Engineer: The target is the bacterial phosphoribosylformylglycinamidine synthase subunit PurS: MKARVHVSLKTGVLDPQGKAIGLTLANLGFTGLGEVRQGKLIELELTEDDAEAARKSVEEMCEKLLANTVIENYAIEFEDD

The starting antibody Fv, numbered sequentially along each chain, is: VH: QVQLVQSGAEVKKPGSSVKVSCKASGGSISIHMVSWVRQAPGQGLEWMGWILPLLGFANYAQKFQGRVIITADESSNTAYMELNSLKSEDTAVYYCAKENYDEEDDGDYDAVFYLEIWGQGTMVTVSS VL: DIVLTQTPLSLPVSLGDQASISCRSSQSLLNKKGNNNLHWYLQKPGQSPKLLIYKVSNRASGVPDRFSGSGSGTDFTLKISRVEAEDLGVYFCSQKYQGLSYTFGAGTKLELK

This is the structural model for those sequences.
């Protein structure tokens, strides 16, 4: 079973890397850019066969480690049954 | 307020290299472009390139491409400019400058960039 | 690269005079948002350049209101309503148009007669 965890900053949280990317692109001459925000995709290979157990386990991983839930949101997608 | 302090004057022989430092205090330069501009004696100003320290991404003026290397060390809040294969015409005062920008709108085009804060300059003399 | 042509190259004045410095660009500096990418710097004797005016007419922090900038497109002017001794030095116009290199005018030396 494969899980994909999408981690992004909450609305209003400063994103220094997104800001740096946006400023650099603007300085290079790209126009029409609004705010640039950077996130993470974390892919997990799981040996768990039970979908409900797998979801609970990945949610706990997110709460404990994969996301800083004070400043980040996360979304979990499962690929395999 | 950000202040930029550069390394001291240098005397170099033709064919050698020079590396000038630019240390920022009173604020981070992490997400601000740092440009290098030189001024030969009695002459005007010539832009050499910039770096965005957080990304480590540098952009160079065509004239200096292949001879200049601009780097930054975020942990020391310092930018560097190295000029290789020095010639007598490279004798100049070298300035670092922190860019600022004016994000006019949330529209679909550019910030306006300008050189807000300048270092004190570093005299590099190239003579045989 | 965009060429900036300043006139005059030397501007002798008496204290209290008005002064006017021209900067002409080889191409328009006006962007799609209606902002001109033209800036002015002052280099006093023995000092590094300092930002004076950005975006044609905006005075940098601490710049007296006797300095004013105007213009659009390719033609720009810096004016000093009453020259003081601290205003002496070399004035540079500069541009940073979208994706291009910074370029500078050759400078205008404001000096006493």

Where does it sit?

Analyst: Mainly along the target's helical stretch from Pro16 to Leu28. All structures and outcomes here are computed predictions, not measurements.

Engineer: What happens with phenylalanine in place of heavy-chain Leu55 and glutamine in place of heavy-chain Tyr101?

Analyst: Predicted affinity is lower. In CDR-H2, phenylalanine keeps target Ile21 but loses Ala20. In CDR-H3, glutamine keeps target Leu23 but loses Lys19, whose long side chain may prefer a broad ring.

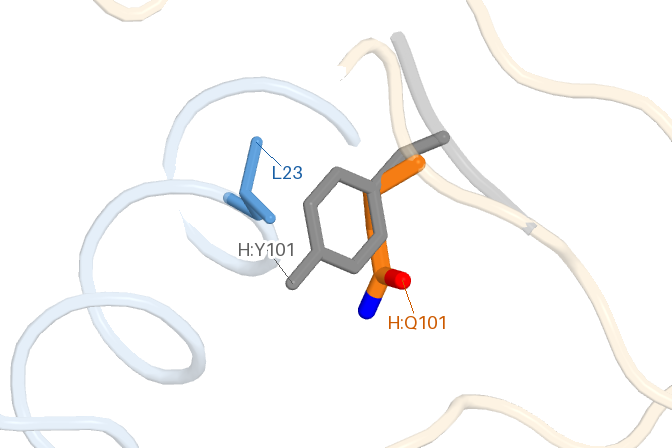
Glutamine in place of heavy-chain Tyr101 near target Leu23, with the old side chain gray, the new orange and the target blue. Each close-up shows one of several predicted models, with close polar atoms joined by dashes; a bond that most other predictions lack is treated as absent in the text.

Engineer: And glutamate in place of heavy-chain Met33, with isoleucine in place of heavy-chain Leu54?

Analyst: The predicted effect is negative. Methionine, in CDR-H1, packs against target Leu23, Thr24 and Asn27; glutamate only hydrogen-bonds to Thr24, perhaps too little return for burying a charge. Isoleucine keeps target Gln17 but loses Pro16 and Ala20.

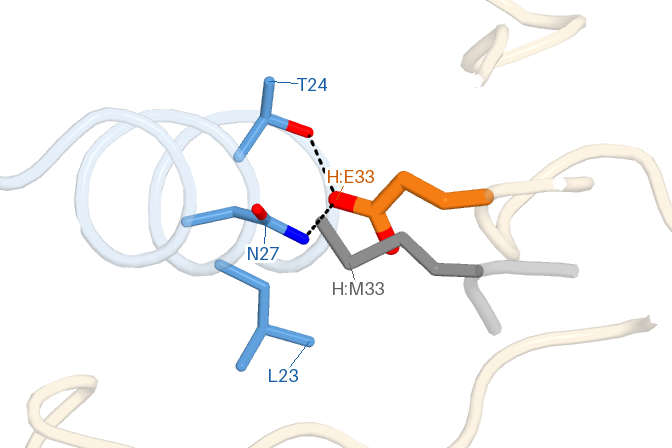
Glutamate in place of heavy-chain Met33, with target Leu23, Thr24 and Asn27.

Engineer: What about leucine in place of heavy-chain Asp108 and arginine in place of light-chain Lys96?

Analyst: Predicted binding is weaker. Position 108 only grazes the target either way. In CDR-L3, lysine hydrogen-bonds to target Asn27's side chain and backbone; bulkier arginine misses the backbone. Heavy-chain Trp50 also loses its Asn27 bond.

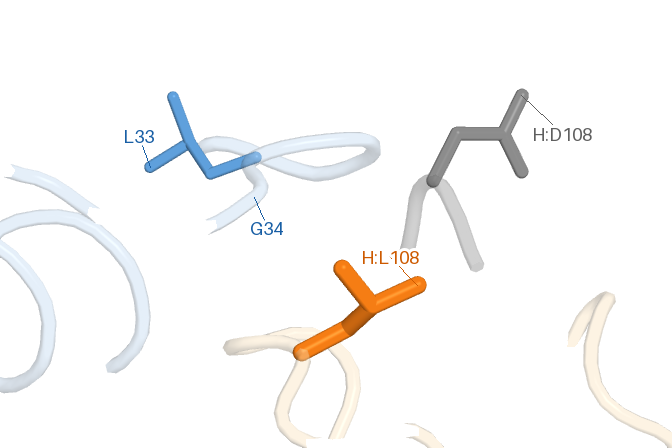
Leucine in place of heavy-chain Asp108, with target Leu33 and Gly34.

Engineer: Suppose arginine goes in place of both heavy-chain Tyr101 and Tyr109.

Analyst: That is predicted to be deleterious. Arg101 skims target Leu23 and loses Lys19, possibly through charge repulsion. Arg109 trades a faint touch on target Leu33 for packing on Gly32.

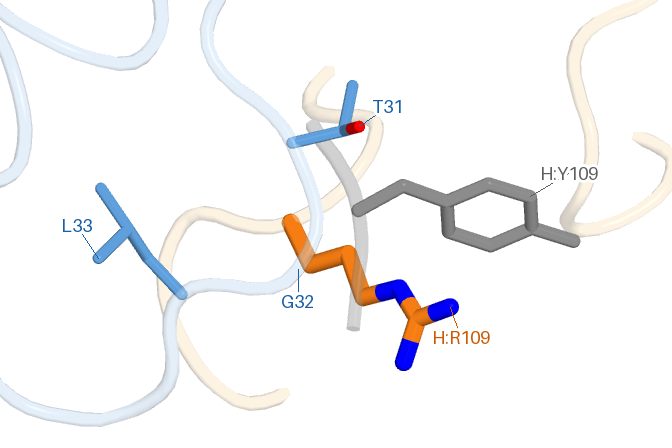
Arginine in place of heavy-chain Tyr109, with target Thr31, Gly32 and Leu33.

Engineer: How about leucine in place of both heavy-chain Ile31 and Met33?

Analyst: Predicted affinity is higher, and this becomes the parent sequence. Leu31 extends isoleucine's contact with target Pro16 to Gln17 and Ala20; branching farther from the backbone may suit that surface. Heavy-chain Leu33 keeps only target Asn27, while heavy-chain Tyr109 gains target Glu35 and a backbone hydrogen bond at Val36. Neither mutation can be credited alone.

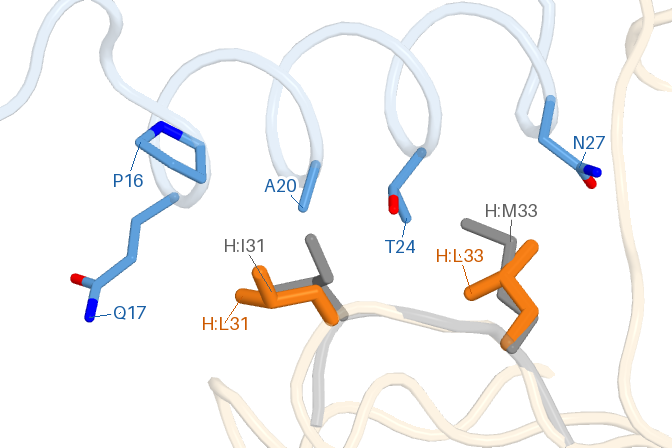
Leucine in place of heavy-chain Ile31 and Met33, with target Pro16, Gln17, Ala20, Thr24 and Asn27.

Engineer: From that parent, what about methionine in place of heavy-chain Leu55 and leucine in place of heavy-chain Phe113?

Analyst: Predicted binding is much weaker. Methionine firms up a marginal contact with target Ile21, but Leu113, in CDR-H3, keeps target Asn27 and loses Leu23. Heavy-chain Glu99 loses its Asn27 hydrogen bond and Glu103 its salt bridge to target Lys19, so the ring may brace this loop.

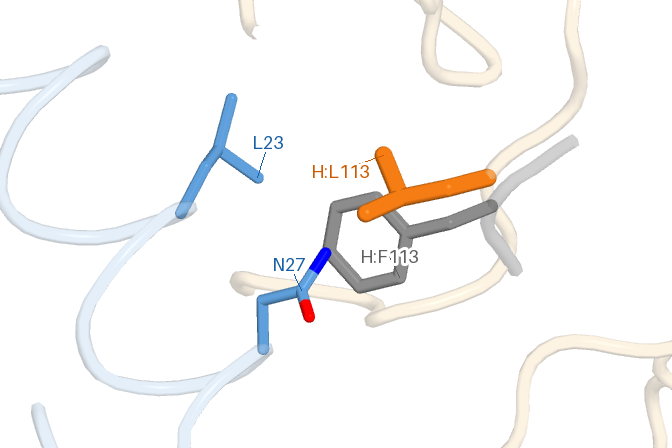
Leucine in place of heavy-chain Phe113, with target Leu23 and Asn27.

Engineer: And valine in place of heavy-chain Leu31, with isoleucine in place of heavy-chain Tyr101?

Analyst: Predicted affinity falls. Valine keeps target Gln17 and Ala20 but not Pro16, and isoleucine has no lasting contact where tyrosine covers Lys19 and Leu23. Both probably lack reach.

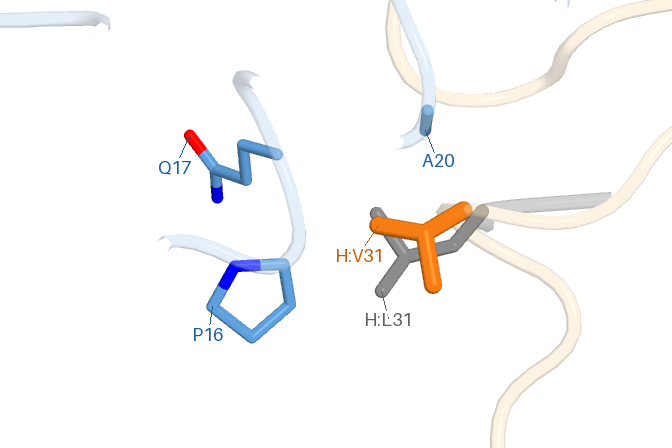
Valine in place of heavy-chain Leu31, with target Pro16, Gln17 and Ala20.

Engineer: What does glycine in place of both light-chain Lys96 and Gln98 do?

Analyst: The predicted effect is strongly negative. Lysine's bonds to target Asn27 vanish, as does glutamine's packing on Ala26. Heavy-chain Glu99 and light-chain Gly99 lose their Asn27 bonds too, suggesting an interdependent polar network.

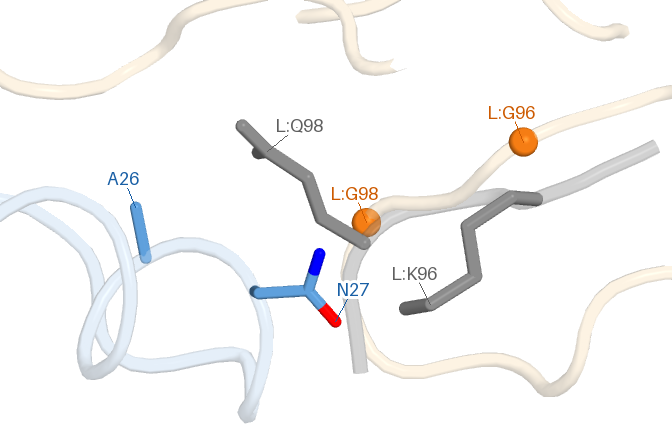
Glycine in place of light-chain Lys96 and Gln98, with target Ala26 and Asn27.

Engineer: Take proline in place of heavy-chain Leu33 and leucine in place of light-chain Gln98.

Analyst: Predicted affinity is far lower. The original residues touch target Asn27 and Ala26 respectively, but the variant has no reliable modelled pose. Proline might distort the backbone, though contacts cannot confirm that.

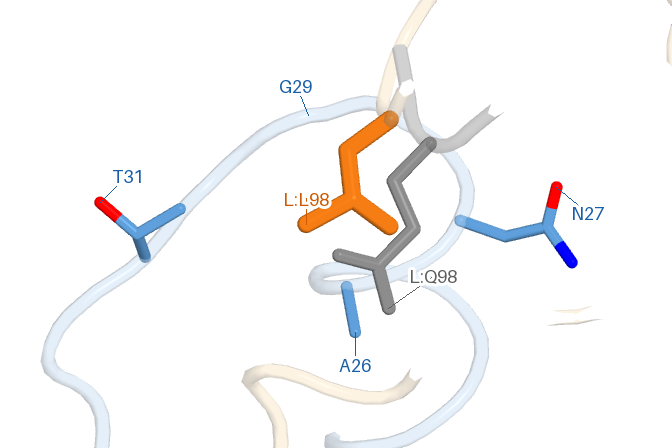
Leucine in place of light-chain Gln98, with target Ala26, Asn27, Gly29 and Thr31.

Engineer: What about phenylalanine in place of heavy-chain Tyr101 and arginine in place of light-chain Gly99?

Analyst: This step is predicted to be highly deleterious, and its pose is uncertain. Glycine's backbone bonds to target Asn27's backbone, an approach that arginine could crowd. The cost of removing tyrosine's hydroxyl cannot be separated out.

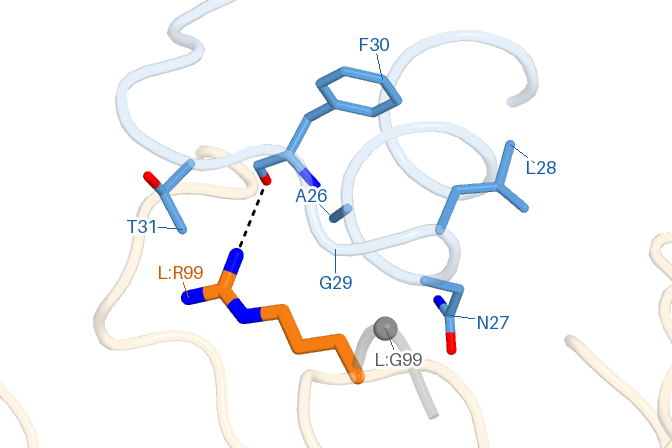
Arginine in place of light-chain Gly99, with target Ala26 through Thr31.

Engineer: And valine in place of heavy-chain Leu33, with leucine in place of heavy-chain Phe113?

Analyst: Binding is predicted to be far weaker. Valine still meets target Asn27, but Leu113 only brushes it and loses target Leu23. Heavy-chain Trp50's Asn27 bond goes as well. Smaller side chains may leave this region underfilled.

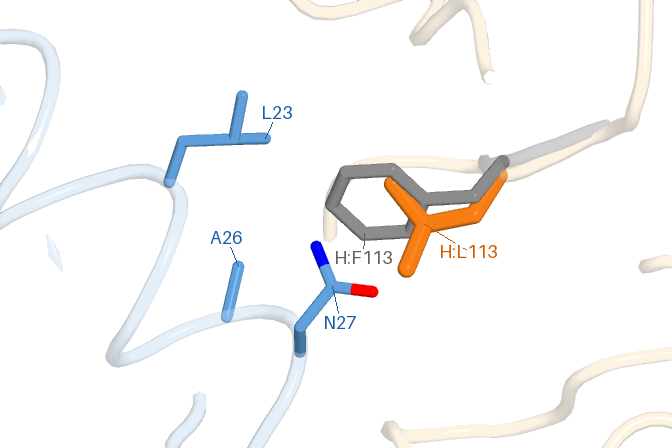
Leucine in place of heavy-chain Phe113, with target Leu23, Ala26 and Asn27.

Engineer: How do leucine in place of heavy-chain Tyr101 and glycine in place of heavy-chain Ala111 fare?

Analyst: Predicted affinity drops sharply. Leucine loses target Lys19 and scarcely reaches Leu23, while glycine gives up alanine's faint Leu23 contact. Hydrophobicity alone seems insufficient at 101.

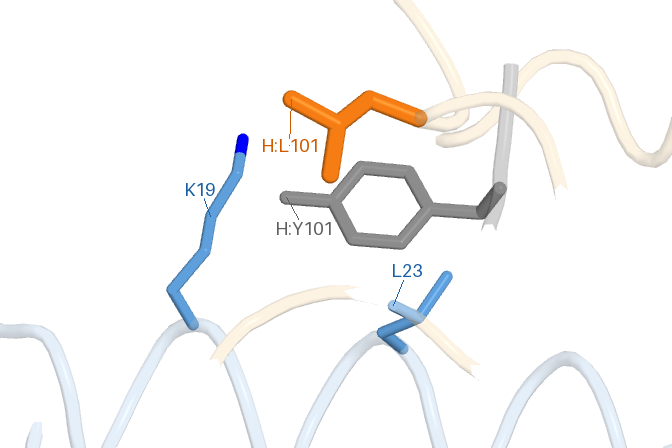
Leucine in place of heavy-chain Tyr101, with target Lys19 and Leu23.

Engineer: What about arginine in place of heavy-chain Leu31 and valine in place of heavy-chain Leu52?

Analyst: The predicted effect is severely negative, with no dependable pose to explain it. Arginine may fit poorly where leucine meets target Pro16, Gln17 and Ala20, and valine may fall short of Thr24, which Leu52 touches.

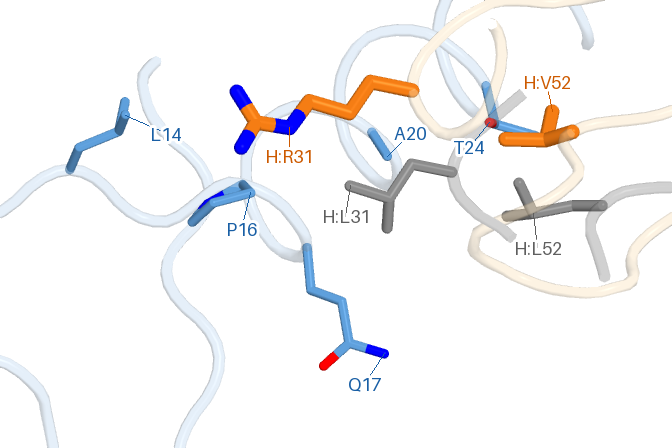
Arginine in place of heavy-chain Leu31 and valine in place of Leu52, with target Leu14, Pro16, Gln17, Ala20 and Thr24.

Engineer: And glutamine in place of heavy-chain Leu33, with serine in place of light-chain Gln98?

Analyst: Predicted binding is weaker. Packing gives way to hydrogen bonds, from Gln33 to target Thr24 and Asn27, and from serine to target Ala26's backbone. These may not repay the cost of shedding water.

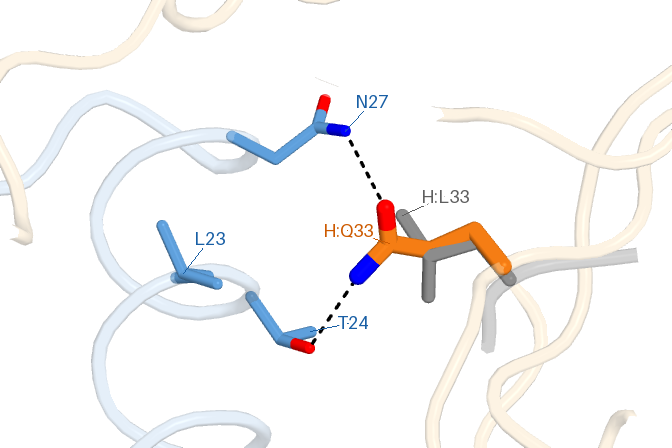
Glutamine in place of heavy-chain Leu33, with target Leu23, Thr24 and Asn27.

Engineer: Consider glutamate in place of heavy-chain Leu33 and tyrosine in place of heavy-chain Phe113.

Analyst: Predicted affinity is much lower, and no trustworthy pose emerges. Both original residues pack against target Asn27, and the ring also against Leu23; a charge and a hydroxyl may be hard to bury there.

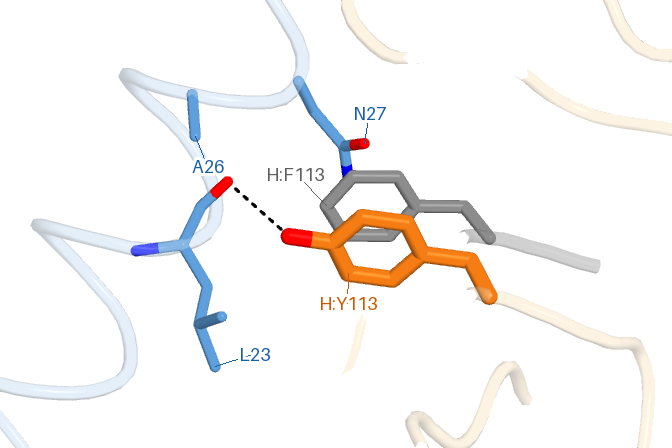
Tyrosine in place of heavy-chain Phe113, with target Leu23, Ala26 and Asn27.

Engineer: What follows from leucine in place of heavy-chain Phe57 and lysine in place of light-chain Gly99?

Analyst: The pair is predicted to be strongly deleterious. Leucine loses the ring's packing on target Leu28. Lysine only grazes target Asn27, without glycine's backbone bond, again suggesting little room for a long side chain.

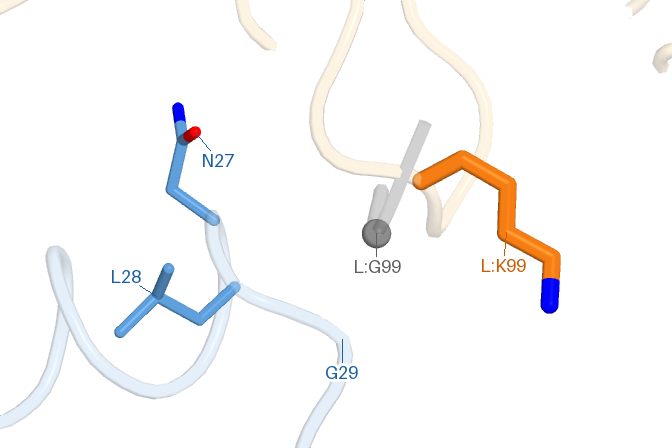
Lysine in place of light-chain Gly99, with target Asn27, Leu28 and Gly29.

Engineer: And isoleucine in place of heavy-chain Leu33, with methionine in place of heavy-chain Phe113?

Analyst: Predicted binding weakens greatly. Isoleucine adds target Thr24 to its Asn27 contact, but methionine loses target Leu23, and heavy-chain Trp50's Asn27 bond disappears. A flexible chain seems a poor substitute for the ring.

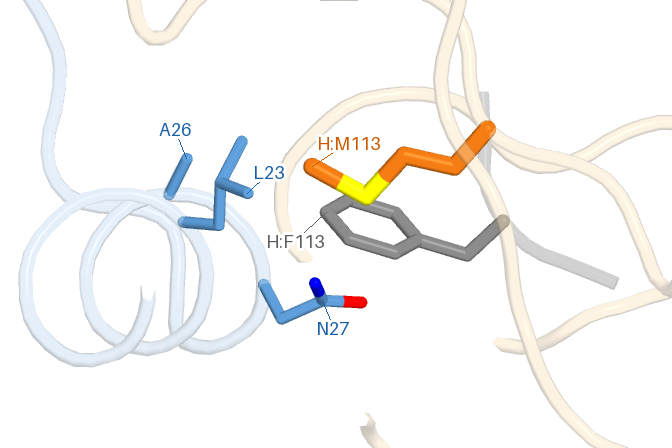
Methionine in place of heavy-chain Phe113, with target Leu23, Ala26 and Asn27.

Engineer: What about phenylalanine in place of heavy-chain Leu52 and tyrosine in place of heavy-chain Leu54?

Analyst: This is predicted to be beneficial, and both mutations are kept. Phe52 spreads from target Thr24 onto Ala20 and Ile21. Tyr54 keeps target Gln17 and trades Ile21 for packing and a hydrogen bond with Gln38. CDR-H2 appears to have room for larger rings here, though their separate contributions are unknown.

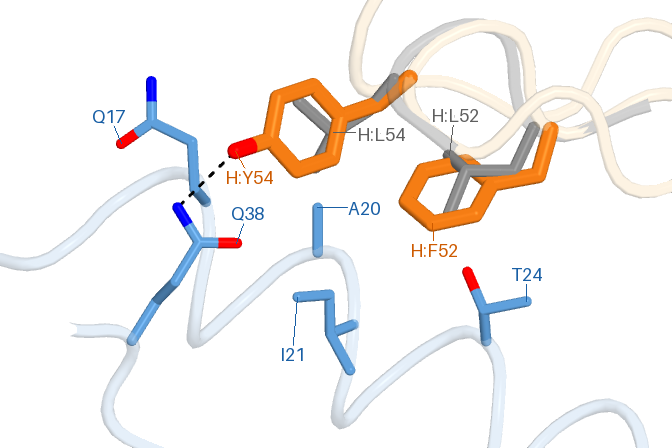
Phenylalanine in place of heavy-chain Leu52 and tyrosine in place of Leu54, with target Gln17, Ala20, Ile21, Thr24 and Gln38.

Engineer: Which design is best overall?

Analyst: The one carrying heavy-chain Leu31, Leu33, Phe52 and Tyr54: VH: QVQLVQSGAEVKKPGSSVKVSCKASGGSISLHLVSWVRQAPGQGLEWMGWIFPYLGFANYAQKFQGRVIITADESSNTAYMELNSLKSEDTAVYYCAKENYDEEDDGDYDAVFYLEIWGQGTMVTVSS VL: DIVLTQTPLSLPVSLGDQASISCRSSQSLLNKKGNNNLHWYLQKPGQSPKLLIYKVSNRASGVPDRFSGSGSGTDFTLKISRVEAEDLGVYFCSQKYQGLSYTFGAGTKLELK

Its predicted affinity is far higher than the starting design's, with moderate confidence in the interface.

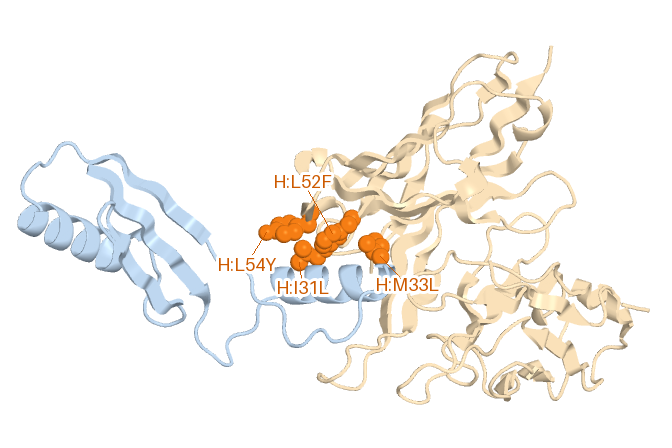
The final complex, with the target pale blue, the binder pale orange and the changed side chains as orange spheres.

Engineer: What does this target want from a binder?

Analyst: The predictions favor hydrogen bonds around target Asn27, from heavy-chain Trp50 and Glu99, light-chain Lys96 and the backbone of light-chain Gly99. Along the helix they favor nonpolar cover from the heavy chain: leucines at 31 and 33, Phe52 across target Ala20, Ile21 and Thr24, Phe57 on target Leu28, and Tyr101 and Phe113 on target Leu23. At the edges, heavy-chain Tyr54 reaches target Gln38 and heavy-chain Glu103 pairs with target Lys19.

They disfavor replacing heavy-chain Tyr101 or Phe113, polar residues at heavy-chain 33, long side chains at light-chain 99, and losing light-chain Lys96. Because the mutations come in pairs, each single-position preference remains an inference.